Designing a minibinder against a tail fiber assembly protein

The target, a tail fiber assembly protein from Enterobacterales: MFLSKYVAYLTDGYAVNSGFLYVDGKFIVPPQPERPHDELVADAEQQKQALIDTAMASISVIQLKLNAGRKLTDDEKTRLNAVLDYIDAVTAVDADAAPDINWPVVPEV

The starting design, a minibinder of 68 residues: SFDFDRTLREYIAMLKKMSPEERQEFLRELREEIERLAREYGGGSSNRLIRSLTQIYQILQLEVYLMQ

Co-folded model of the target and the binder:
Amino acid sequence: MFLSKYVAYLTDGYAVNSGFLYVDGKFIVPPQPERPHDELVADAEQQKQALIDTAMASISVIQLKLNAGRKLTDDEKTRLNAVLDYIDAVTAVDADAAPDINWPVVPEV
Amino acid sequence: SFDFDRTLREYIAMLKKMSPEERQEFLRELREEIERLAREYGGGSSNRLIRSLTQIYQILQLEVYLMQ
């Protein structure tokens, strides 16, 4: 826990936070604690799920048509392929590589 | 904990090796199992496992449509 008594002022847009110490007449930036890797992995897992949820919502009408036994148009098939390719790419993301993750690009609909 | 990613990939790989009739049987069996679990645990959409399995089922329906 940082216990901070910092000399700080807003000058030309400067901001003061608890990570800025004044010790022995000098300003020092204390080391930022590293986030535990498990927290970063959990954040990535949450992001993976959110991306998949959003992708599935974007094709909900396609799902409804198939559940009703209807056929898709060529345009709907093209969109479905793009969204499923995206979901596959998101699923392939290794959350253990957090925070160094390159998220797939959301397909244009 | 439930491994969504591994389960989805393994099921897709299995479905690719099946006939269309076997794919429909697999989907039917999966749906029935999800319904059984939902009755047993009483949560449906609010239960994380049931939600994940339901989403896997929905993705697999779409994948099977495109395989055929």
């Amino acid at each position: 826990m940082f216990l901070s008594k910092y000399v700080a002022y807003l000058t030309d847009g400067y901001a003061v936070n608890s990570g800025f110490l004044y010790v022995d007449g000098k300003f020092i930036v204390p080391p930022q604690p590293e986030r535990p890797h498990d927290e970063l992995v959990a954040d990535a897992e949450q992001q993976k799920q959110a991306l998949i949820d959003t992708a599935m919502a974007s094709i909900s009408v396609i799902q409804l048509k198939l559940n009703a036994g209807r056929k898709l148009t060529d345009d709907e098939k093209t969109r479905l392929n793009a969204v499923l390719d995206y979901i596959d790419a998101v699923t392939a993301v290794d959350a253990d590589a957090a925070p160094d993750i390159n998220w797939p690009v959301v397909p244009e609909v | 904990s439930f491994d969504f990613d591994r389960t989805l990939r393994e099921y897709i790989a299995m479905l690719k090796k099946m006939s269309p009739e076997e794919r429909q049987e697999f989907l039917r069996e999966l749906r029935e199992e999800i319904e059984r679990l939902a009755r047993e645990y009483g949560g449906g959409s609010s239960n994380r496992l049931i939600r994940s399995l339901t989403q896997i089922y929905q993705i697999l329906q779409l994948e099977v449509y495109l395989m055929q």

The site is a mostly helical surface running from target Lys48 to Ala92. In the binder's first helix, Phe4 rests on target Ile52 and Asp5 forms a salt bridge with target Lys48. The binder's third helix covers target Met56, Leu66, Leu72, Leu80 and Leu84, and hydrogen bonds to nearby polar residues. All structures and outcomes here are computed predictions, and none has been measured.

1. What happens to predicted binding if we change binder Leu66 to Met? It improves, and this becomes the best design so far. Near the end of the third helix, the leucine touches target Leu80 and Asn81, while the methionine keeps only Leu80. Its flexible, unbranched side chain may settle more comfortably there, but the contacts alone do not explain the gain.

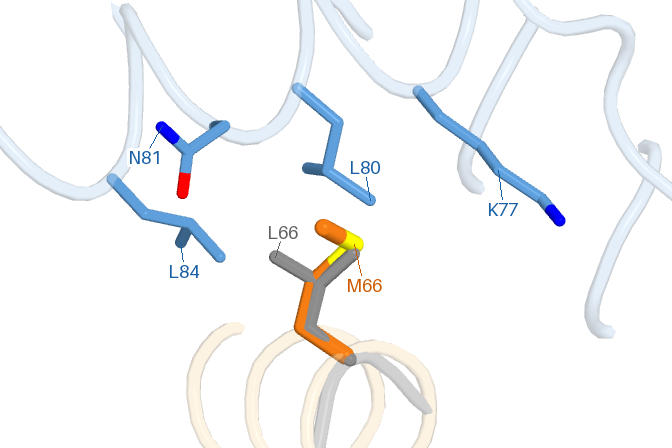
Binder Leu66 to Met, with the old side chain in gray, the new one in orange, and target Lys77, Leu80, Asn81 and Leu84 in blue. Here and below, any dashes link polar atoms that lie close in one sampled model; the description keeps to bonds found in a majority of the models.

2. Would changing binder Asp5 to Arg and Glu63 to Tyr hurt the modelled grip on the target? Yes, it would weaken it greatly, and both substitutions are dropped. Arg5 reaches target Thr91 and Ala92, but replaces the salt bridge to target Lys48 with a nearby like charge. Tyr63, in the third helix, lies against target Leu84 as the glutamate does. Repulsion is a plausible cause, though the tyrosine may contribute.

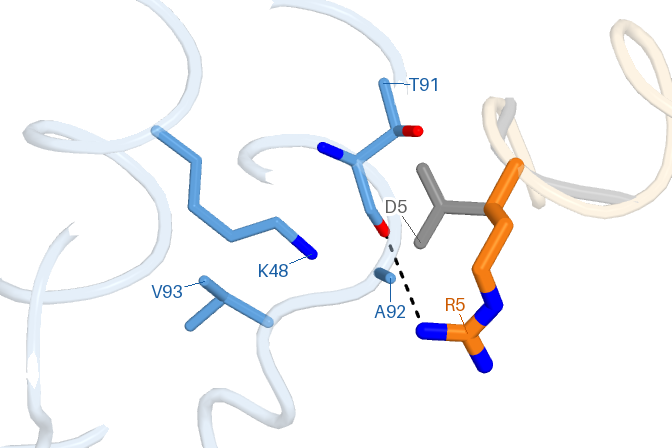
Binder Asp5 to Arg, with the old binder laid onto the new pose, beside target Lys48, Thr91, Ala92 and Val93.

3. How does predicted affinity respond to changing binder Tyr65 to Leu and Met66 to Leu? It falls sharply, so neither is kept. Leu65 still meets target Leu66 and Leu72, but cannot make the tyrosine's hydrogen bond to the Leu72 backbone. Binder Leu66 touches target Leu80, Asn81 and Leu84. The pose shifts, and binder Leu62 leaves target Gln63. Undoing step 1 probably explains part of the fall, and losing the large aromatic ring may add to it.

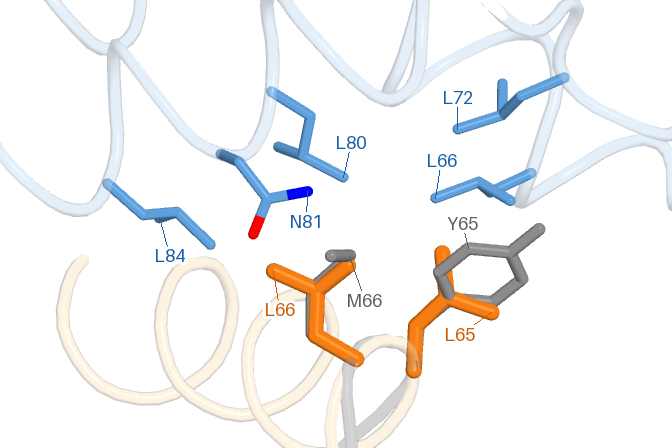
Binder Tyr65 to Leu and Met66 to Leu, overlaid in the new pose, with target Leu66, Leu72, Leu80, Asn81 and Leu84.

4. What happens to computed binding if we go with binder Asp5 to Thr and Leu8 to Asn? It gets much weaker, and the pair is discarded. The salt bridge to target Lys48 disappears, and both positions leave target Thr91. In the shifted pose, Thr5 meets target Tyr22, while Asn8 touches target Thr11 and hydrogen bonds to target Tyr14. Binder Phe4 also trades target Ile52 for Tyr22. The first helix appears displaced, and a new salt bridge from binder Arg9 to target Asp88 does not compensate.

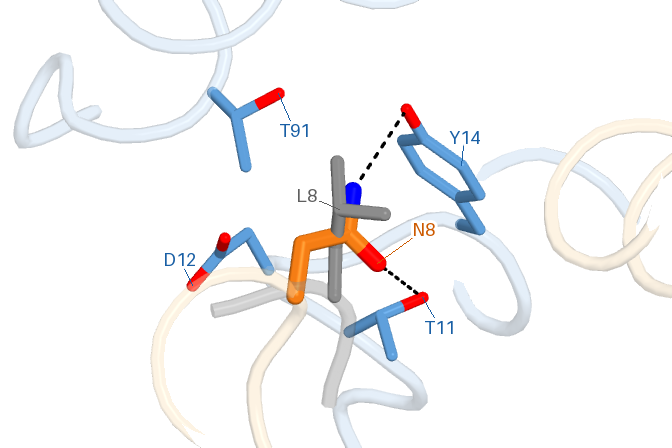
Binder Leu8 to Asn, overlaid in the new pose, with target Thr11, Asp12, Tyr14 and Thr91.

5. Would changing binder Glu63 to Val and Met66 to Asp loosen the predicted hold? Yes, severely, so neither is carried forward. Val63 only grazes target Leu84, and Asp66 sits against that leucine instead of target Leu80. The pose moves, and binder Tyr65 gains target Leu80 but loses its hydrogen bond. A carboxylate is probably costly on this nonpolar patch, although the step cannot separate that from the shortening at position 63.

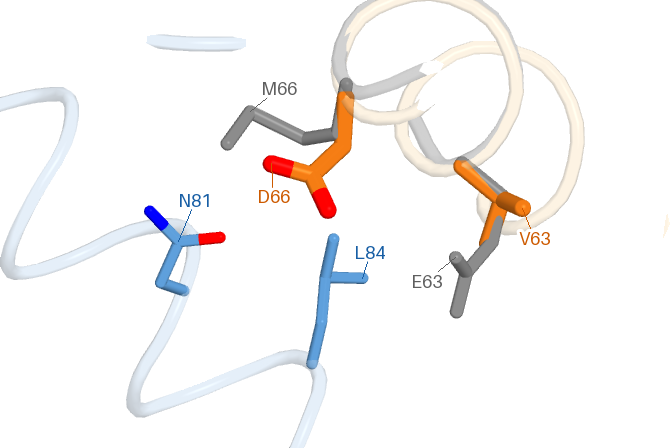
Binder Met66 to Asp and Glu63 to Val, overlaid in the new pose, with target Asn81 and Leu84.

6. How does predicted affinity change with binder Phe4 to Val and Glu63 to Asp? It falls a long way, and both are set aside. The phenylalanine ring lies on target Ile52, whereas the small valine merely brushes target Gln49. Asp63 keeps contact with target Leu84 as the pose shifts. Lost nonpolar cover over Ile52 is a reasonable explanation, but neither substitution is tested alone.

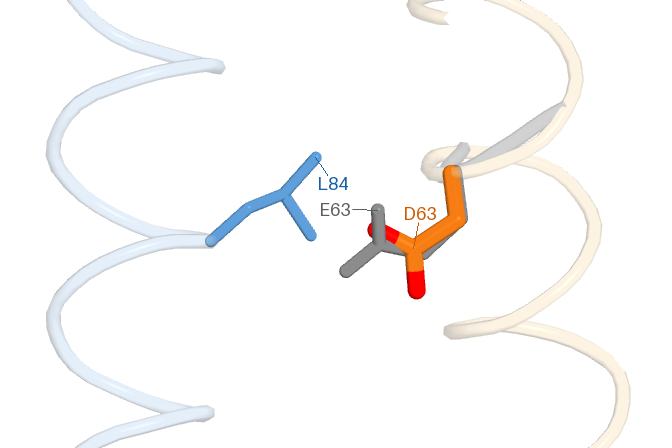
Binder Glu63 to Asp, overlaid in the new pose, with target Leu84.

7. What happens to modelled binding with binder Asp5 to Ser and Met14 to Ala? It improves, and both join Met66 in the best design so far. Ser5 exchanges the salt bridge to target Lys48 for a hydrogen bond and stays against target Thr91. Position 14, also in the first helix, has no lasting target contact either way. Binder Arg9 gains target Ala92, while binder Tyr65 loses its hydrogen bond to the target backbone. A small neutral hydroxyl may be easier to bury than a carboxylate, or Ala14 may help indirectly.

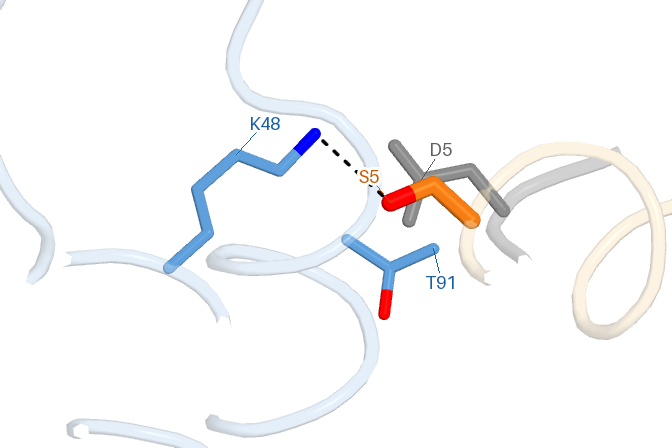
Binder Asp5 to Ser, with target Lys48 and Thr91.

8. Would changing binder Gln58 to Asp hurt the grip on the target? No, binding is expected to hold steady, and Gln58 stays. This third-helix glutamine only skims target Met56 and Gln63, while the aspartate presses against Gln63 and hydrogen bonds to it. However, the pose shifts and binder Gln61 loses its own bond to that residue, so gain and loss may cancel.

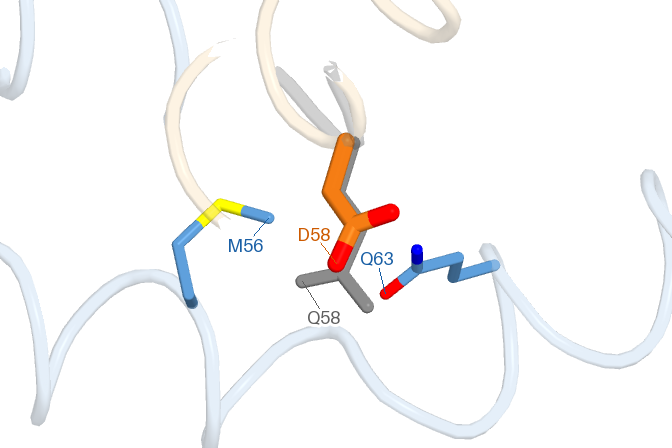
Binder Gln58 to Asp, with target Met56 and Gln63.

9. What change in predicted affinity follows from binder Phe4 to Tyr and Glu63 to Lys? It rises, and both enter the best design so far. Tyr4 keeps a ring on target Ile52 and also reaches target Gln49. Lys63 still lies along target Leu84 and adds a salt bridge to target Asp88. Binder Arg9 gives up target Ala92 for a hydrogen bond to the target Thr91 backbone, and binder Met66 loses a contact with Leu84. The complementary charge and the longer aromatic side chain could each contribute.

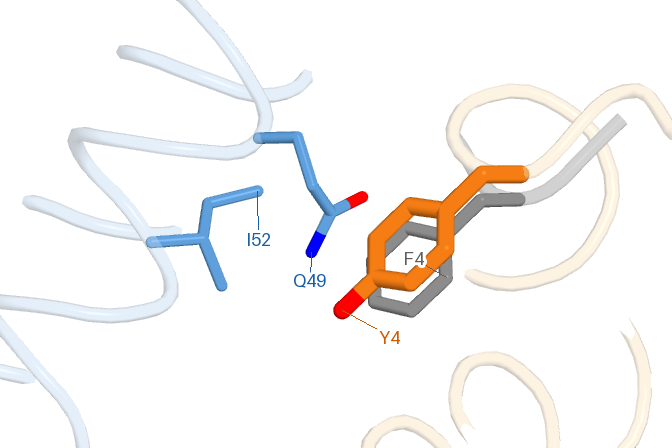
Binder Phe4 to Tyr, with target Gln49 and Ile52.

10. What happens to predicted binding if we take binder Leu8 to His and Leu62 to Val? It gets far weaker, and both leucines stay. His8 still touches target Thr91. Val62 retains target Gln63, Leu80 and Leu84 but misses Met56. As the pose shifts, binder Tyr4 leaves target Ile52, and binder Ser5 and Arg9 lose their hydrogen bonds. Either a polar ring at 8 or a shorter side chain at 62 could unseat the binder.

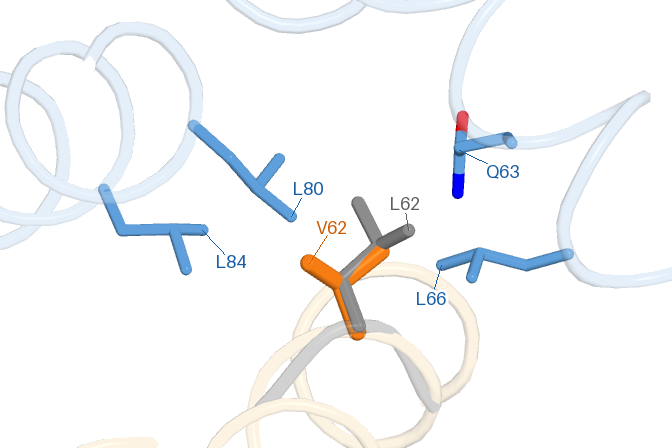
Binder Leu62 to Val, overlaid in the new pose, with target Gln63, Leu66, Leu80 and Leu84.

11. Would changing binder Ser5 to Thr and Leu8 to Val weaken the computed grip? Yes, by a wide margin, so the pair is dropped. Thr5 preserves the hydrogen bond to target Lys48 and the contact with target Thr91, but Val8 hardly reaches Thr91. Binder Met66 gains target Leu84. These modest differences do not fully explain the loss. Both new residues branch next to the backbone, which may suit the first helix poorly.

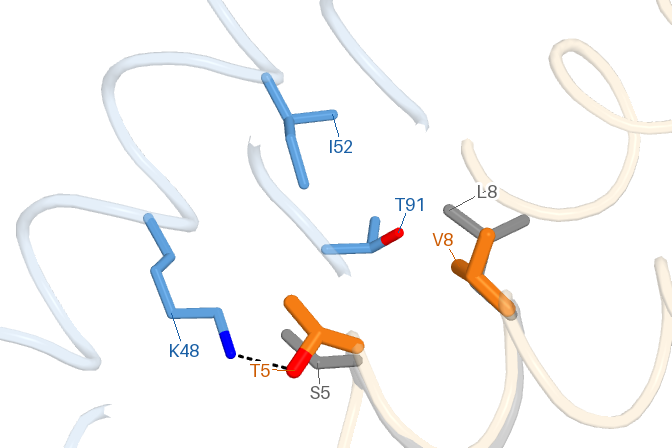
Binder Ser5 to Thr and Leu8 to Val, overlaid in the new pose, with target Lys48, Ile52 and Thr91.

12. How does predicted affinity respond to binder Gly44 to Ser and Met66 to Val? It holds about steady, and neither is adopted. Position 44 lies in a loop and makes no consistent target contact in either form. Val66 keeps the methionine's contacts with target Leu80 and Asn81 and adds Leu84, suggesting that this patch accepts a smaller nonpolar residue.

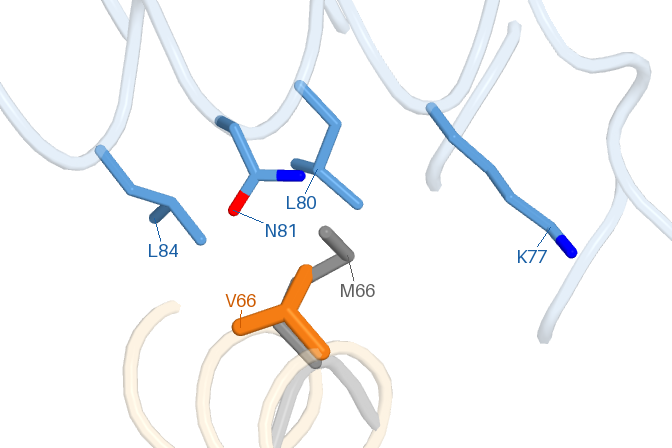
Binder Met66 to Val, with target Lys77, Leu80, Asn81 and Leu84.

13. What happens to modelled binding if we go with binder Arg9 to Gln and Tyr65 to Arg? It weakens greatly, and both are discarded. Gln9 loses the arginine's hold on target Thr91 and only brushes target Asp88. Arg65 keeps target Leu66 but loses Leu72. The pose shifts, breaking binder Ser5's bond to target Lys48 and taking binder Leu62 off target Met56 and Gln63. Both ends of the interface suffer, so either substitution could be responsible.

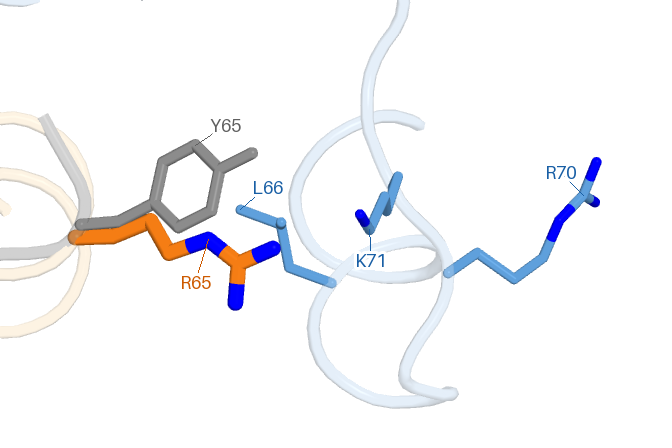
Binder Tyr65 to Arg, overlaid in the new pose, with target Leu66, Arg70 and Lys71.

14. Would changing binder Leu8 to Phe and Tyr65 to Glu hurt the predicted grip? Yes, heavily, and neither is kept. The binder adopts a different pose, with Phe8 away from target Thr91 and only skimming target Tyr9, Thr11, Asp12 and Tyr14. Glu65 touches target Leu66 but not Leu72. The ring may be too bulky at 8, and a charged side chain probably suits the two target leucines poorly.

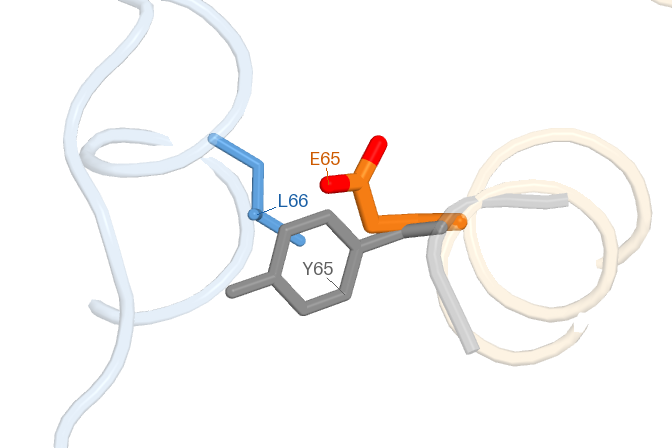
Binder Tyr65 to Glu, overlaid in the new pose, with target Leu66.

15. How does predicted affinity change with binder Lys16 to Arg? It stays roughly level, so Lys16 remains. Neither side chain at this first-helix position engages the target steadily, and the positive charge is preserved, which probably explains the tolerance. Binder Met66 loses contact with target Asn81 at no evident cost.

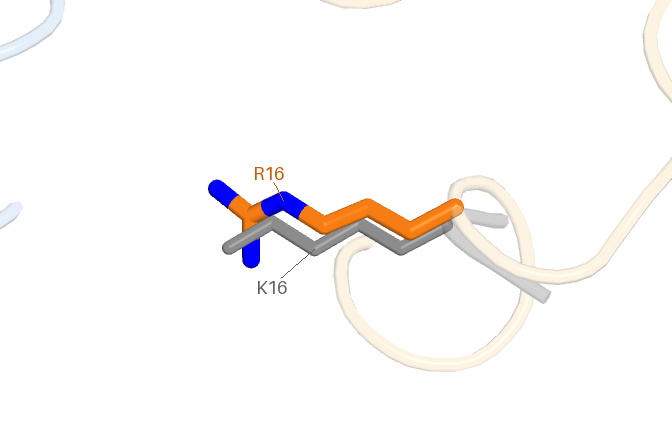
Binder Lys16 to Arg, with no target residue near enough to be drawn.

16. What happens to computed binding with binder Met66 to Val alone? It is roughly unchanged, and Met66 stays. The valine rests on target Leu80 and Leu84, where the methionine meets Leu80 and Asn81, and binder Tyr65 now reaches Leu80 too. Together with step 12, this suggests that valine and methionine serve about equally well here.

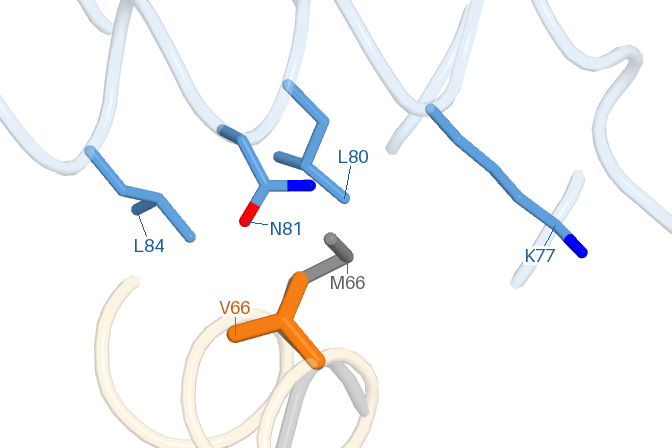
Binder Met66 to Val, beside target Lys77, Leu80, Asn81 and Leu84.

17. Would changing binder Arg9 to Thr loosen the modelled hold? Yes, it would, so Arg9 is retained. The arginine lies against target Thr91 and hydrogen bonds to its backbone, while the short threonine scarcely reaches it. The pose shifts, and binder Tyr4, Ser5 and Gln55 lose their respective interactions with target Ile52, Lys48 and Met56. Arginine's reach appears to steady the wider interface, which also fits step 13.

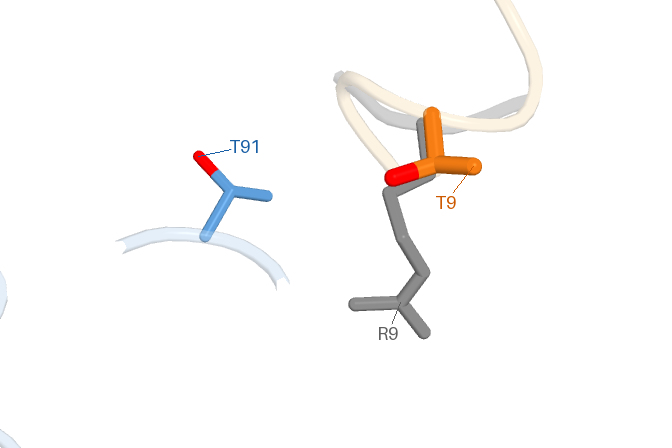
Binder Arg9 to Thr, overlaid in the new pose, with target Thr91.

18. What change in predicted affinity follows from binder Gln55 to His? It falls steeply, and Gln55 stays. This third-helix glutamine hydrogen bonds to target Gln49 and Asp53 and leans on target Met56, but histidine keeps only the Asp53 bond. Binder Ser52 picks up a bond to Gln49 and binder Met66 gains target Leu84, while binder Asp3 comes close to the like-charged target Glu45. The flexible amide probably spans its partners in a way the rigid ring cannot.

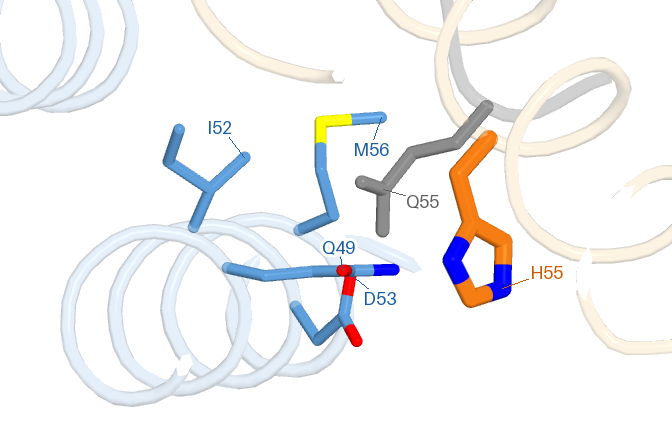
Binder Gln55 to His, with target Gln49, Ile52, Asp53 and Met56.

19. What happens to predicted binding if we change binder Gln58 to Val? Very little, and the substitution is not adopted. Valine sits against target Met56 and Gln63, which the glutamine only grazes, but binder Leu62 loses contact with the same residues. As in step 8, a gain at position 58 seems to come at a neighbour's expense.

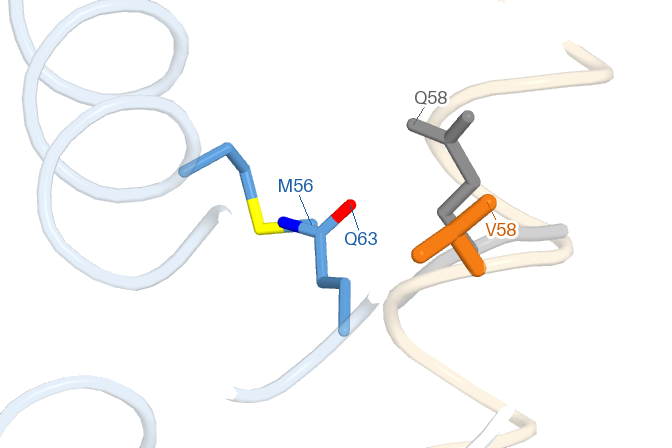
Binder Gln58 to Val, with target Met56 and Gln63.

The best design overall carries Phe4 to Tyr, Asp5 to Ser, Met14 to Ala, Glu63 to Lys and Leu66 to Met. It is predicted to bind far better than the starting design, and its interface is modelled with confidence.

Its sequence: SFDYSRTLREYIAALKKMSPEERQEFLRELREEIERLAREYGGGSSNRLIRSLTQIYQILQLKVYMMQ

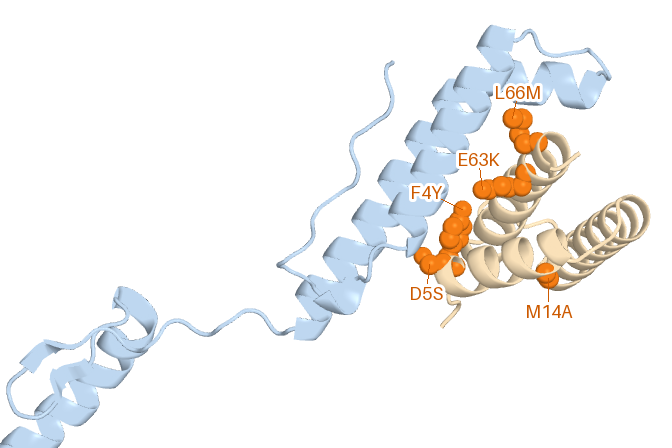
The whole final complex, with the target in pale blue, the binder in pale orange and the side chains that differ from the start as orange spheres.

What does this target want from a binder? On the binder's first helix, the predictions favor an aromatic residue at 4 over target Ile52, a small polar serine at 5 beside target Lys48, and leucine at 8 and arginine at 9 against target Thr91. On the third helix, they favor glutamine at 55 to bridge target Gln49 and Asp53, and lysine at 63 to cross target Leu84 and pair with Asp88. The target's leucine-rich patch is best covered by binder Leu62, Tyr65 and either methionine or valine at 66. The evidence is most direct for 9, 55 and 66, since the other preferences come from paired substitutions.

Binder positions 16, 44 and 58 tolerate the substitutions tried, without benefit. The predictions disfavor a shorter side chain at 9 and histidine at 55. Less certainly, they also argue against a positive charge beside target Lys48, charged residues at binder 65 or 66, loss of the ring at 4 or 65, and replacement of binder Leu8 or Leu62.